# Designing a minibinder for a flavin reductase-like protein

The target is a flavin reductase like domain-containing protein from Flavobacteriaceae.

Target sequence: MCITQEQFKEGMQQLAAAVTIIATAHNGQRSGLTATAVCSVSDSPPTLLVCVNKNAFAHDQILAAKRFSVNVLSKRQVEVSNAFAGRYEDPSEKFKTGDWQDNAQGIPVLQGALVQWSCALTQVVEQGSHSVFFGQVEAVAMADDAPLLYGQKSYKTLSAL

Starting binder: MTKFELFQKASVKNFELILEIFEELGGDSGYNQIDEELFDEMYKIFDEKATDEQWEALKEAVE

Co-folded model of the target and the binder:
Amino acid sequence: MCITQEQFKEGMQQLAAAVTIIATAHNGQRSGLTATAVCSVSDSPPTLLVCVNKNAFAHDQILAAKRFSVNVLSKRQVEVSNAFAGRYEDPSEKFKTGDWQDNAQGIPVLQGALVQWSCALTQVVEQGSHSVFFGQVEAVAMADDAPLLYGQKSYKTLSAL
Amino acid sequence: MTKFELFQKASVKNFELILEIFEELGGDSGYNQIDEELFDEMYKIFDEKATDEQWEALKEAVE
Repeated sequence: MCITQEQFKEGMQQLAAAVTIIATAHNGQRSGLTATAVCSVSDSPPTLLVCVNKNAFAHDQILAAKRFSVNVLSKRQVEVSNAFAGRYEDPSEKFKTGDWQDNAQGIPVLQGALVQWSCALTQVVEQGSHSVFFGQVEAVAMADDAPLLYGQKSYKTLSAL
Repeated sequence: MTKFELFQKASVKNFELILEIFEELGGDSGYNQIDEELFDEMYKIFDEKATDEQWEALKEAVE
């Protein structure tokens, strides 16, 4: 007994989520994607997970690099979200949008992001069309701004109730 | 520029316009993920069904 894809998508549209960019670099090539499937796992050790489509170019690049960044977008970074959601013949062209600098391990990190997580890949679990990448957080930087959210078919930010 | 290049540039400038037209053309954007699969689905429908007026709206978005 299974629900349909349509039922699942209708339910998921109600789950507003912070918009992030997952980024990596391998053999001098940067790659990345826009993602909302990010979750805290543990604070001991500090661990998050991200879900990445196996068909994304960055998927195999994260596996090869064993490192990735998670860049939580501010409300001012909509164009970065848009660019990293698209298709390019050269995946590194996505990085012409946003101000990217490499961290100590050579992984691009987005300047001005609300939060910048630098992660080491510790475990991979495959599930259907996606892999779950567990990342132990090795570094963080933060900015004071409002987050970019996506849900109910549009970009949003937080407001007080 | 090609249709694909126009679509790509317009999506960077105004992704919500792309979503609006996609739904007018019968697409379903009701998922909480904005990813490359959604992008591919949208481009396919635009390429197959978008009117000259709708393509002109994309040109205006990139200008």

All structures and binding effects here are computed predictions, and none has been measured.

## 1. What does G30Y+F39W do?

The pair is predicted to make little difference, so the starting design remains the incumbent, the best so far. In the binder's loop, Y30 rests against target K9, E10, Q13 and K153, which glycine only grazed, while W39 in helix 3 adds target A85. Binder Y31 loses target F8 and M12, possibly offsetting these gains.

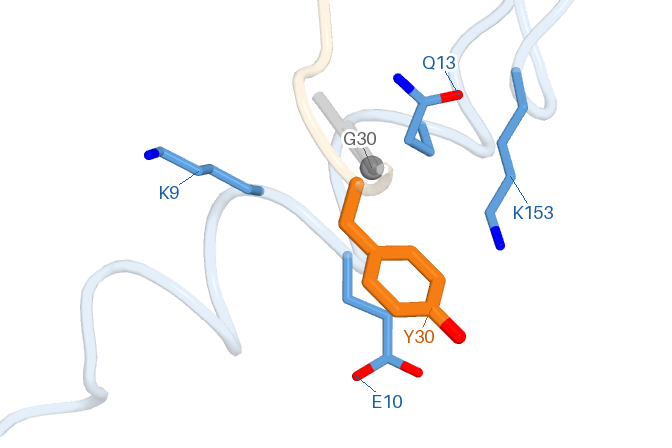
G30Y beside target K9, E10, Q13 and K153, with the old side chain gray, the new orange and target residues blue. Throughout, dashed lines are the polar contacts of just the one model drawn; the description keeps to bonds found in a majority of the models.

## 2. How does F15Y+I34L fare?

The predicted effect is positive, and both mutations are kept. Loop residue L34 retains isoleucine's contacts with target T34, Y150 and Y155 and adds V19. Y15, in helix 2, lies against target N82 as before. A better hydrophobic fit at 34 is plausible, though neither mutation is tested alone.

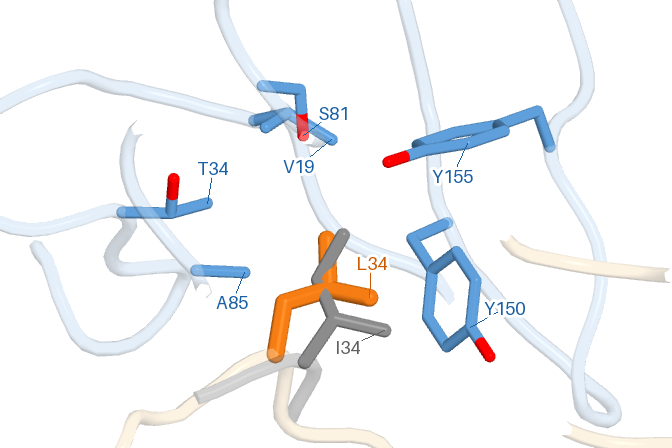
I34L among target V19, T34, Y150 and Y155.

## 3. What follows from V12D+L34N?

This step is predicted to be very harmful and is discarded. Binder N34 loses target V19, Y150 and Y155, while D12 in helix 1 trades packing against target A83 for a hydrogen bond to Y88. Polar groups seem poor compensation for the lost nonpolar contact.

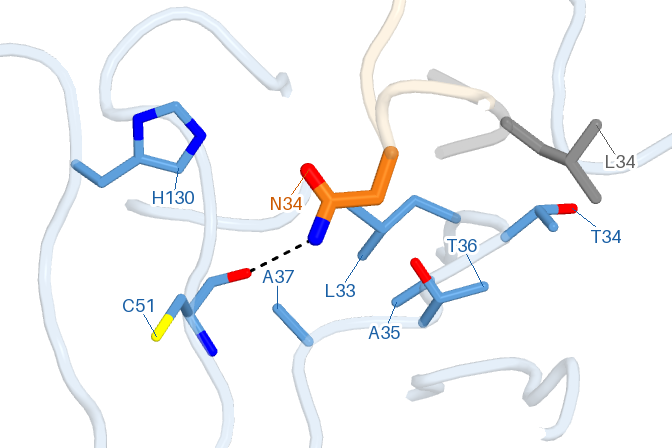
L34N near target T34 and A35, with the old binder overlaid on the new pose.

## 4. What happens with E37N+F39H?

The prediction hardly moves, and the incumbent stays. In helix 3, N37 exchanges hydrogen bonds to target N53 and N55 for one to R87. Binder H39 still touches target G86 and bonds to the R87 backbone, so the new interactions may balance the old.

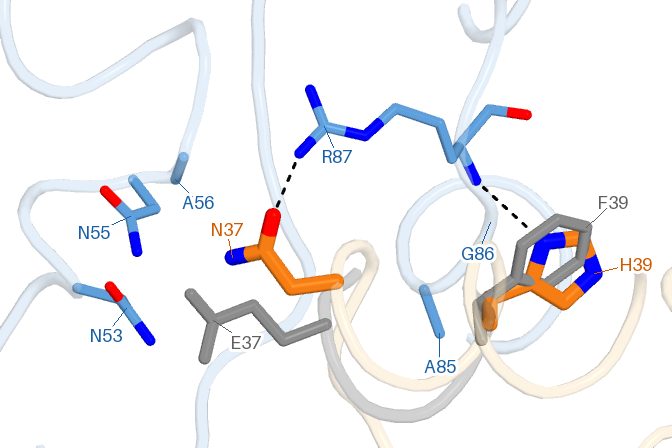
E37N+F39H with target N53, N55, G86 and R87.

## 5. What is the effect of E16D+F39S?

A strongly negative predicted effect rules the pair out. In helix 2, the shorter D16 loses glutamate's hold on target S154 and Y155. Binder S39 only skims target G86 and R87, which phenylalanine covered. Lost reach at either position could be responsible.

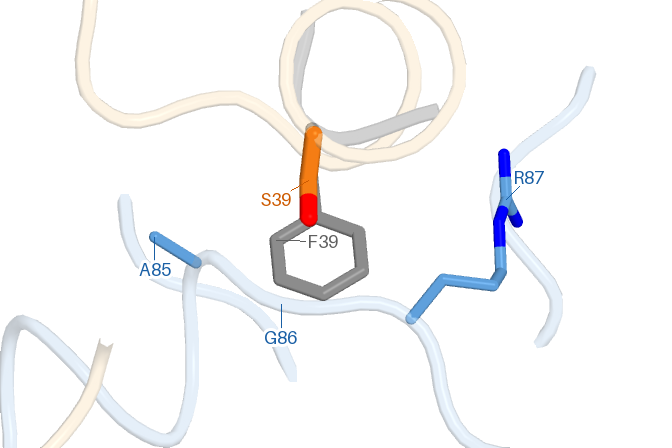
F39S opposite target A85, G86 and R87.

## 6. How does E23D+N32L compare?

It is predicted to be harmful and is dropped. D23 in helix 2 keeps the salt bridge to target K153 but loses the accompanying packing. Loop residue L32 finds target F8, where the incumbent's asparagine had no stable partner. Meanwhile binder L34 leaves target V19, and the losses may outweigh the gain.

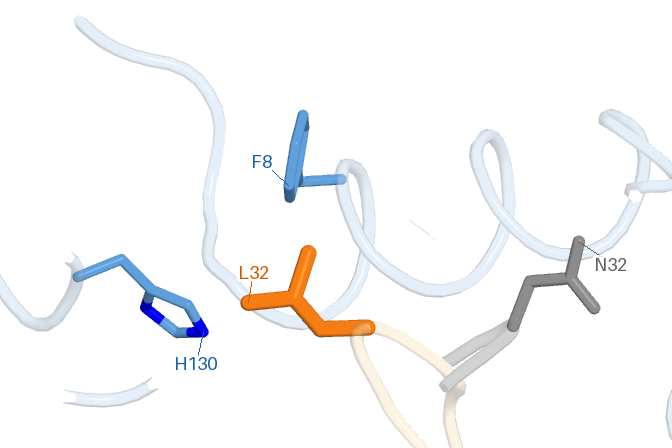
N32L near target F8 and H130, with the old binder overlaid on the new pose.

## 7. What does L19A+Y31F change?

The pair is predicted to be harmless, but is not adopted. A19 in helix 2 gives up leucine's faint contact with target Y150 and K153, and loop residue F31 loses target K9. Those contacts appear to contribute little.

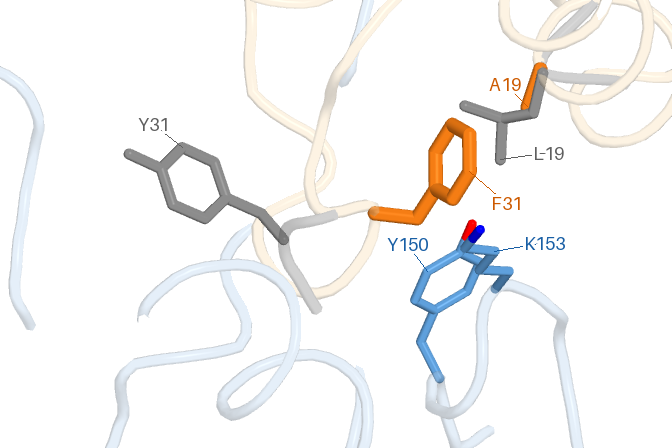
L19A+Y31F with target Y150 and K153, the old binder overlaid on the new pose.

## 8. Where does V12L+Y15D lead?

The predicted effect is sharply negative, so the incumbent stands. Binder L12 adds packing against target E79 and N82, and binder D15 hydrogen-bonds to N82. However, the salt bridge from binder K13 to target E79 disappears. Replacing a ring with a carboxylate may also be costly, because charged groups resist leaving water.

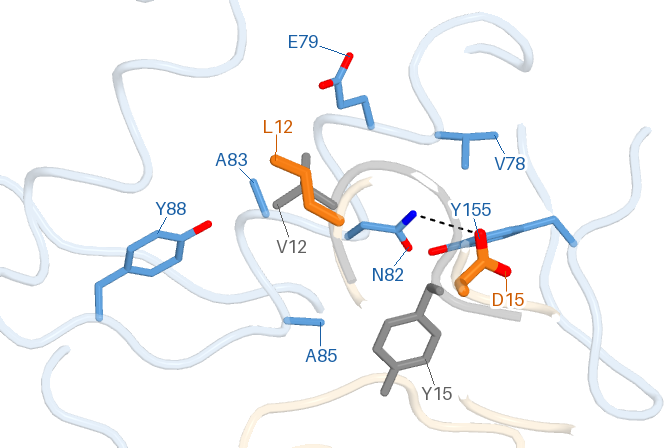
V12L+Y15D beside target E79, N82, A83 and Y155.

## 9. What comes of Q8F+S29W?

This combination is predicted to be harmful and is set aside. F8 in helix 1 keeps target Y88 but loses glutamine's hydrogen bond to the R87 backbone. Loop residue W29 gains bonds to target Q13 and Y150, yet binder L34 loses target V19 and binder D28 nears the like-charged target E6. The contacts single out no cause.

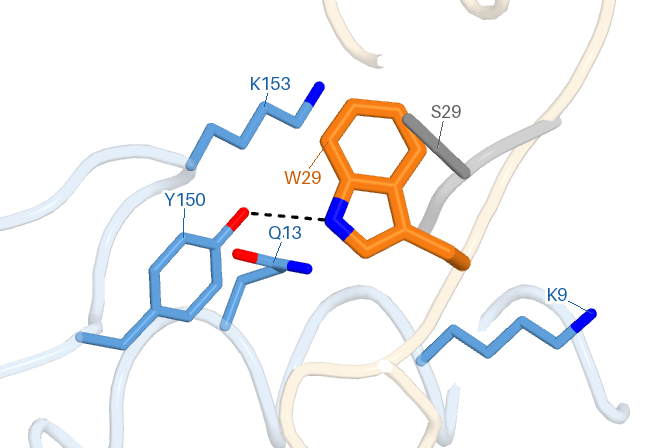
S29W among target K9, Q13, Y150 and K153.

## 10. How does V12Y+L34Q turn out?

Its predicted effect is negative, and neither mutation is kept. Binder Y12 reaches target T97. Binder Q34 hydrogen-bonds to target T34 and Y155 but gives up packing against V19, Y150 and Y155, again suggesting that this patch prefers a nonpolar partner.

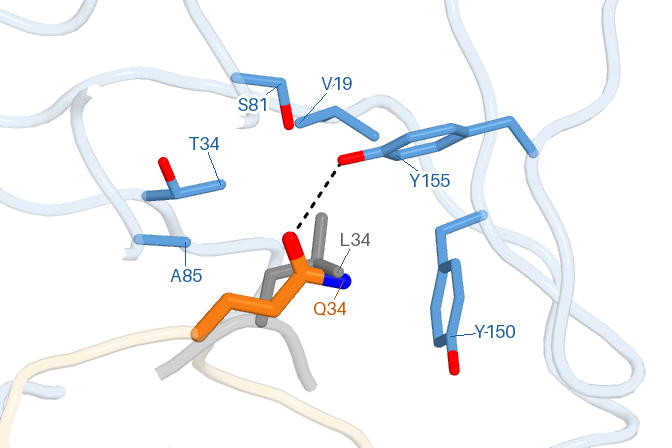
L34Q with target V19, T34, A85, Y150 and Y155.

## 11. What does N32T+F39N do?

The step is predicted to be very harmful, leaving the incumbent in place. Binder T32 gains target M12 and a backbone bond to T36. However, binder N39 no longer lies against target R87, and binder L34 loses target V19. Removing the ring at 39 is a plausible cost.

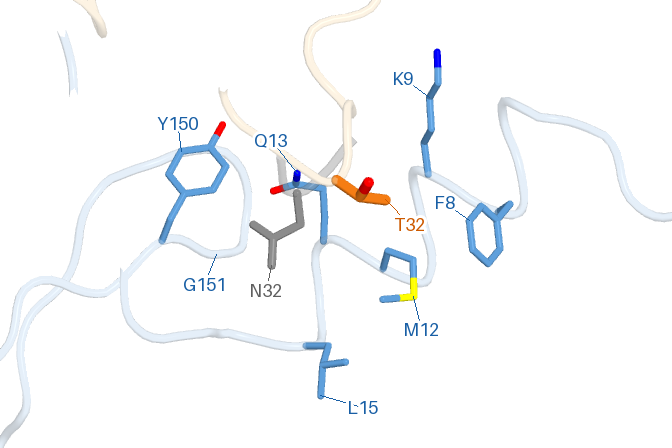
N32T near target F8, M12 and L15.

## 12. What happens with Q8L+Q33P?

The pair is predicted to be helpful and gives a new incumbent. Binder L8 keeps target Y88 while giving up the bond to R87, and binder P33 settles against target Y150, which glutamine merely brushed. Proline may also stiffen the loop. The V19 loss and D28–E6 approach from step 9 recur, so these need not spoil a design.

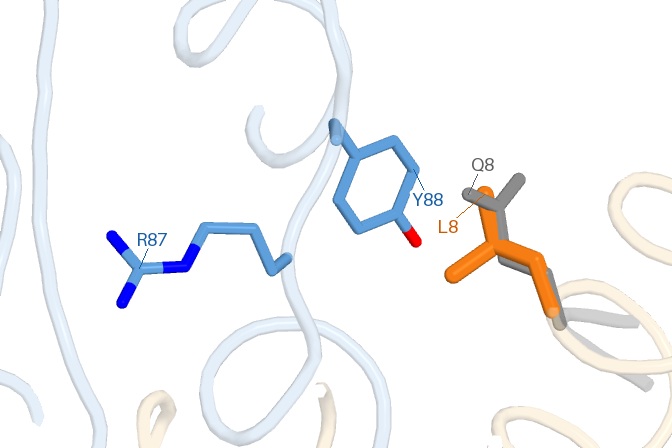
Q8L beside target R87 and Y88.

## 13. How does V12I+E36L fare?

With a strongly negative predicted effect, it is rejected. The binder cannot be placed reliably, so its new contacts are unknown. In the incumbent, V12 touches target A83, and E36 in helix 3 forms salt bridges with target R87 and K94. Leucine cannot form these, making E36L the likelier cause.

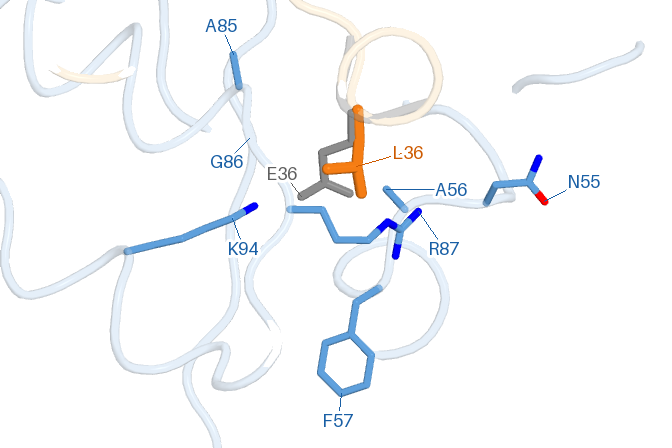
E36L with target A56, F57, R87 and K94.

## 14. What follows from E36T+F39Y?

This pair is predicted to be very harmful and is discarded. Binder T36 contacts target A85 and G86 but lacks the salt bridges to R87 and K94 and the bond to the F57 backbone. Binder Y39 preserves phenylalanine's contacts, which points toward the missing glutamate without proving it.

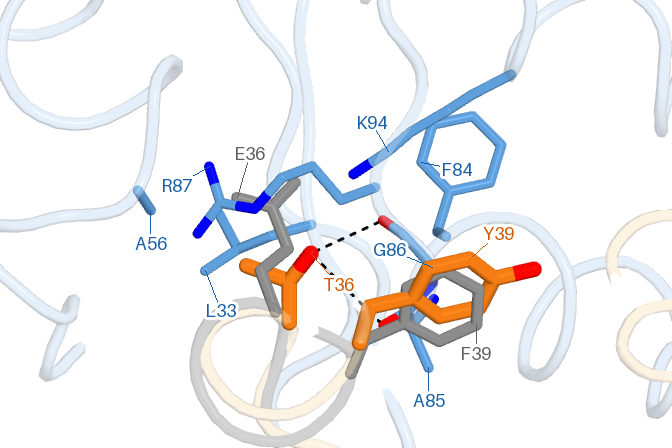
E36T+F39Y near target A85, G86, R87 and K94.

## 15. What is the effect of F4Y+L34F?

The predicted effect is positive, and both mutations join the incumbent. Binder F34 keeps target T34, Y150 and Y155 and adds V19, T36 and A85, suggesting that the ring fills this site more completely. Y4 in helix 1 turns a glancing contact with target R87 into a hydrogen bond to its backbone. Either mutation, or both, may contribute.

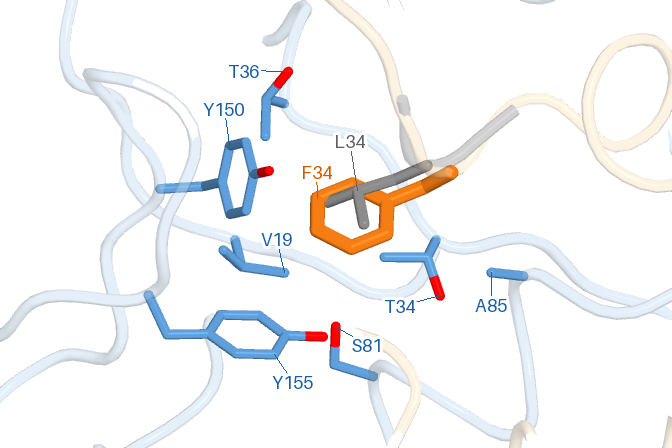
L34F among target V19, T34, T36, A85, Y150 and Y155.

## 16. How does Y15H+F39L compare?

It is predicted to be very harmful and is dropped. Binder H15 still meets target N82 and A85, and binder L39 still meets target G86 and R87, so local contacts explain little. Helix 1 may shift, since binder L8 loses target Y88 and binder V12 loses its backbone bond to target N82.

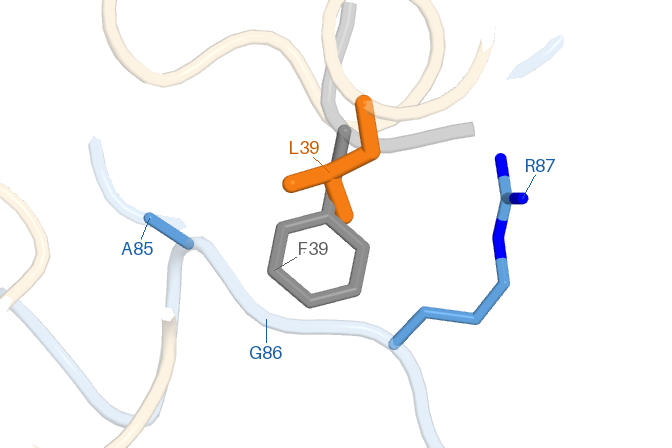
F39L opposite target A85, G86 and R87.

## 17. What comes of K13R+E16H?

The predicted effect is strongly negative, and the incumbent stays. R13 in helix 1 keeps the positive charge yet loses the salt bridge to target E79. Binder H16 loses the bond to the backbone of target Y155. As in step 5, replacing E16 accompanies a large setback, though another mutation shares the suspicion.

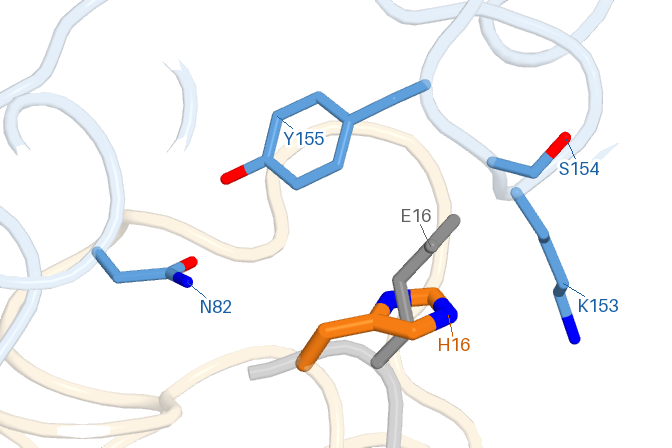
E16H near target N82, K153, S154 and Y155.

## 18. Where does G30V+P33I lead?

These loop mutations are predicted to be harmful and are not kept. Binder V30 touches target K9 and Q13 but loses glycine's backbone bond to Q13, while binder I33 keeps target Y150. The loop's shape may benefit from glycine's freedom or proline's rigidity.

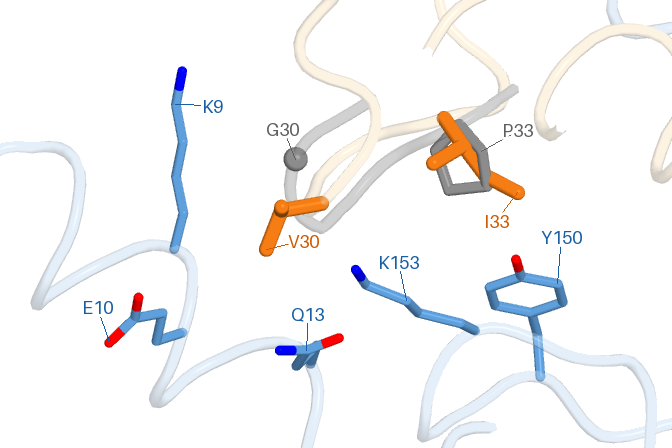
G30V+P33I with target K9, Q13 and Y150.

## 19. What does V12I+D40Q change?

The pair is predicted to be harmless, with no gain to displace the incumbent. Binder I12 reproduces valine's contacts with target N82 and A83, which further implicates E36L in step 13. Q40 in helix 3 stays against target R87 without aspartate's salt bridge, so that bridge appears dispensable.

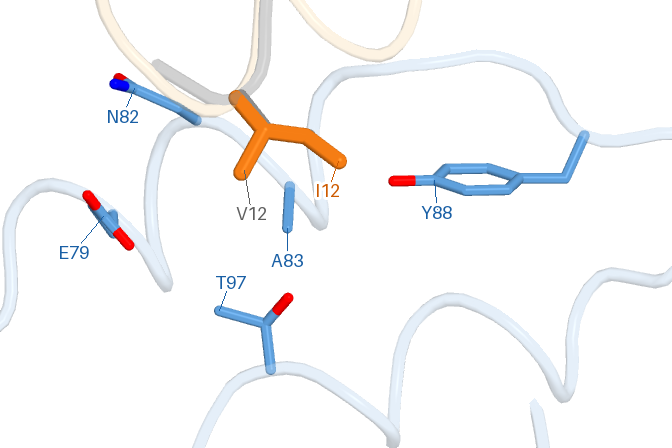
V12I beside target E79, N82, A83 and Y88.

## What does this target want from a binder?

The best design carries F4Y+Q8L+F15Y+Q33P+I34F, from steps 2, 12 and 15. It is predicted to be far better than the start, with a confidently modelled interface.

Final binder: MTKYELFLKASVKNYELILEIFEELGGDSGYNPFDEELFDEMYKIFDEKATDEQWEALKEAVE

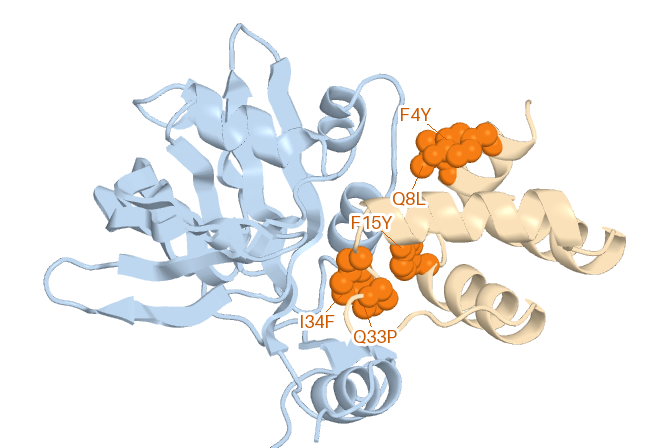
The final complex, with the target pale blue, the binder pale orange and the changed side chains as orange spheres.

The predictions favor a large hydrophobic side chain at binder position 34, against target V19, Y150 and Y155, with P33 and G30 in the same loop. They also favor glutamate at 36, pairing with target R87 and K94, and at 16, reaching the backbone of target Y155. Binder position 39 seems to suit a ring over target G86 and R87: phenylalanine is retained, and tryptophan and histidine appear tolerated.

Elsewhere on the binder, the favored set is Y4 for a hydrogen bond, L8 and Y15 for packing, valine or isoleucine at 12, and K13 opposite target E79.

The predictions argue against polar side chains at 34, nonaromatic ones at 39, aspartate at 15, and replacing E16 or E36. Because every step pairs two mutations, these preferences for single positions remain inferences.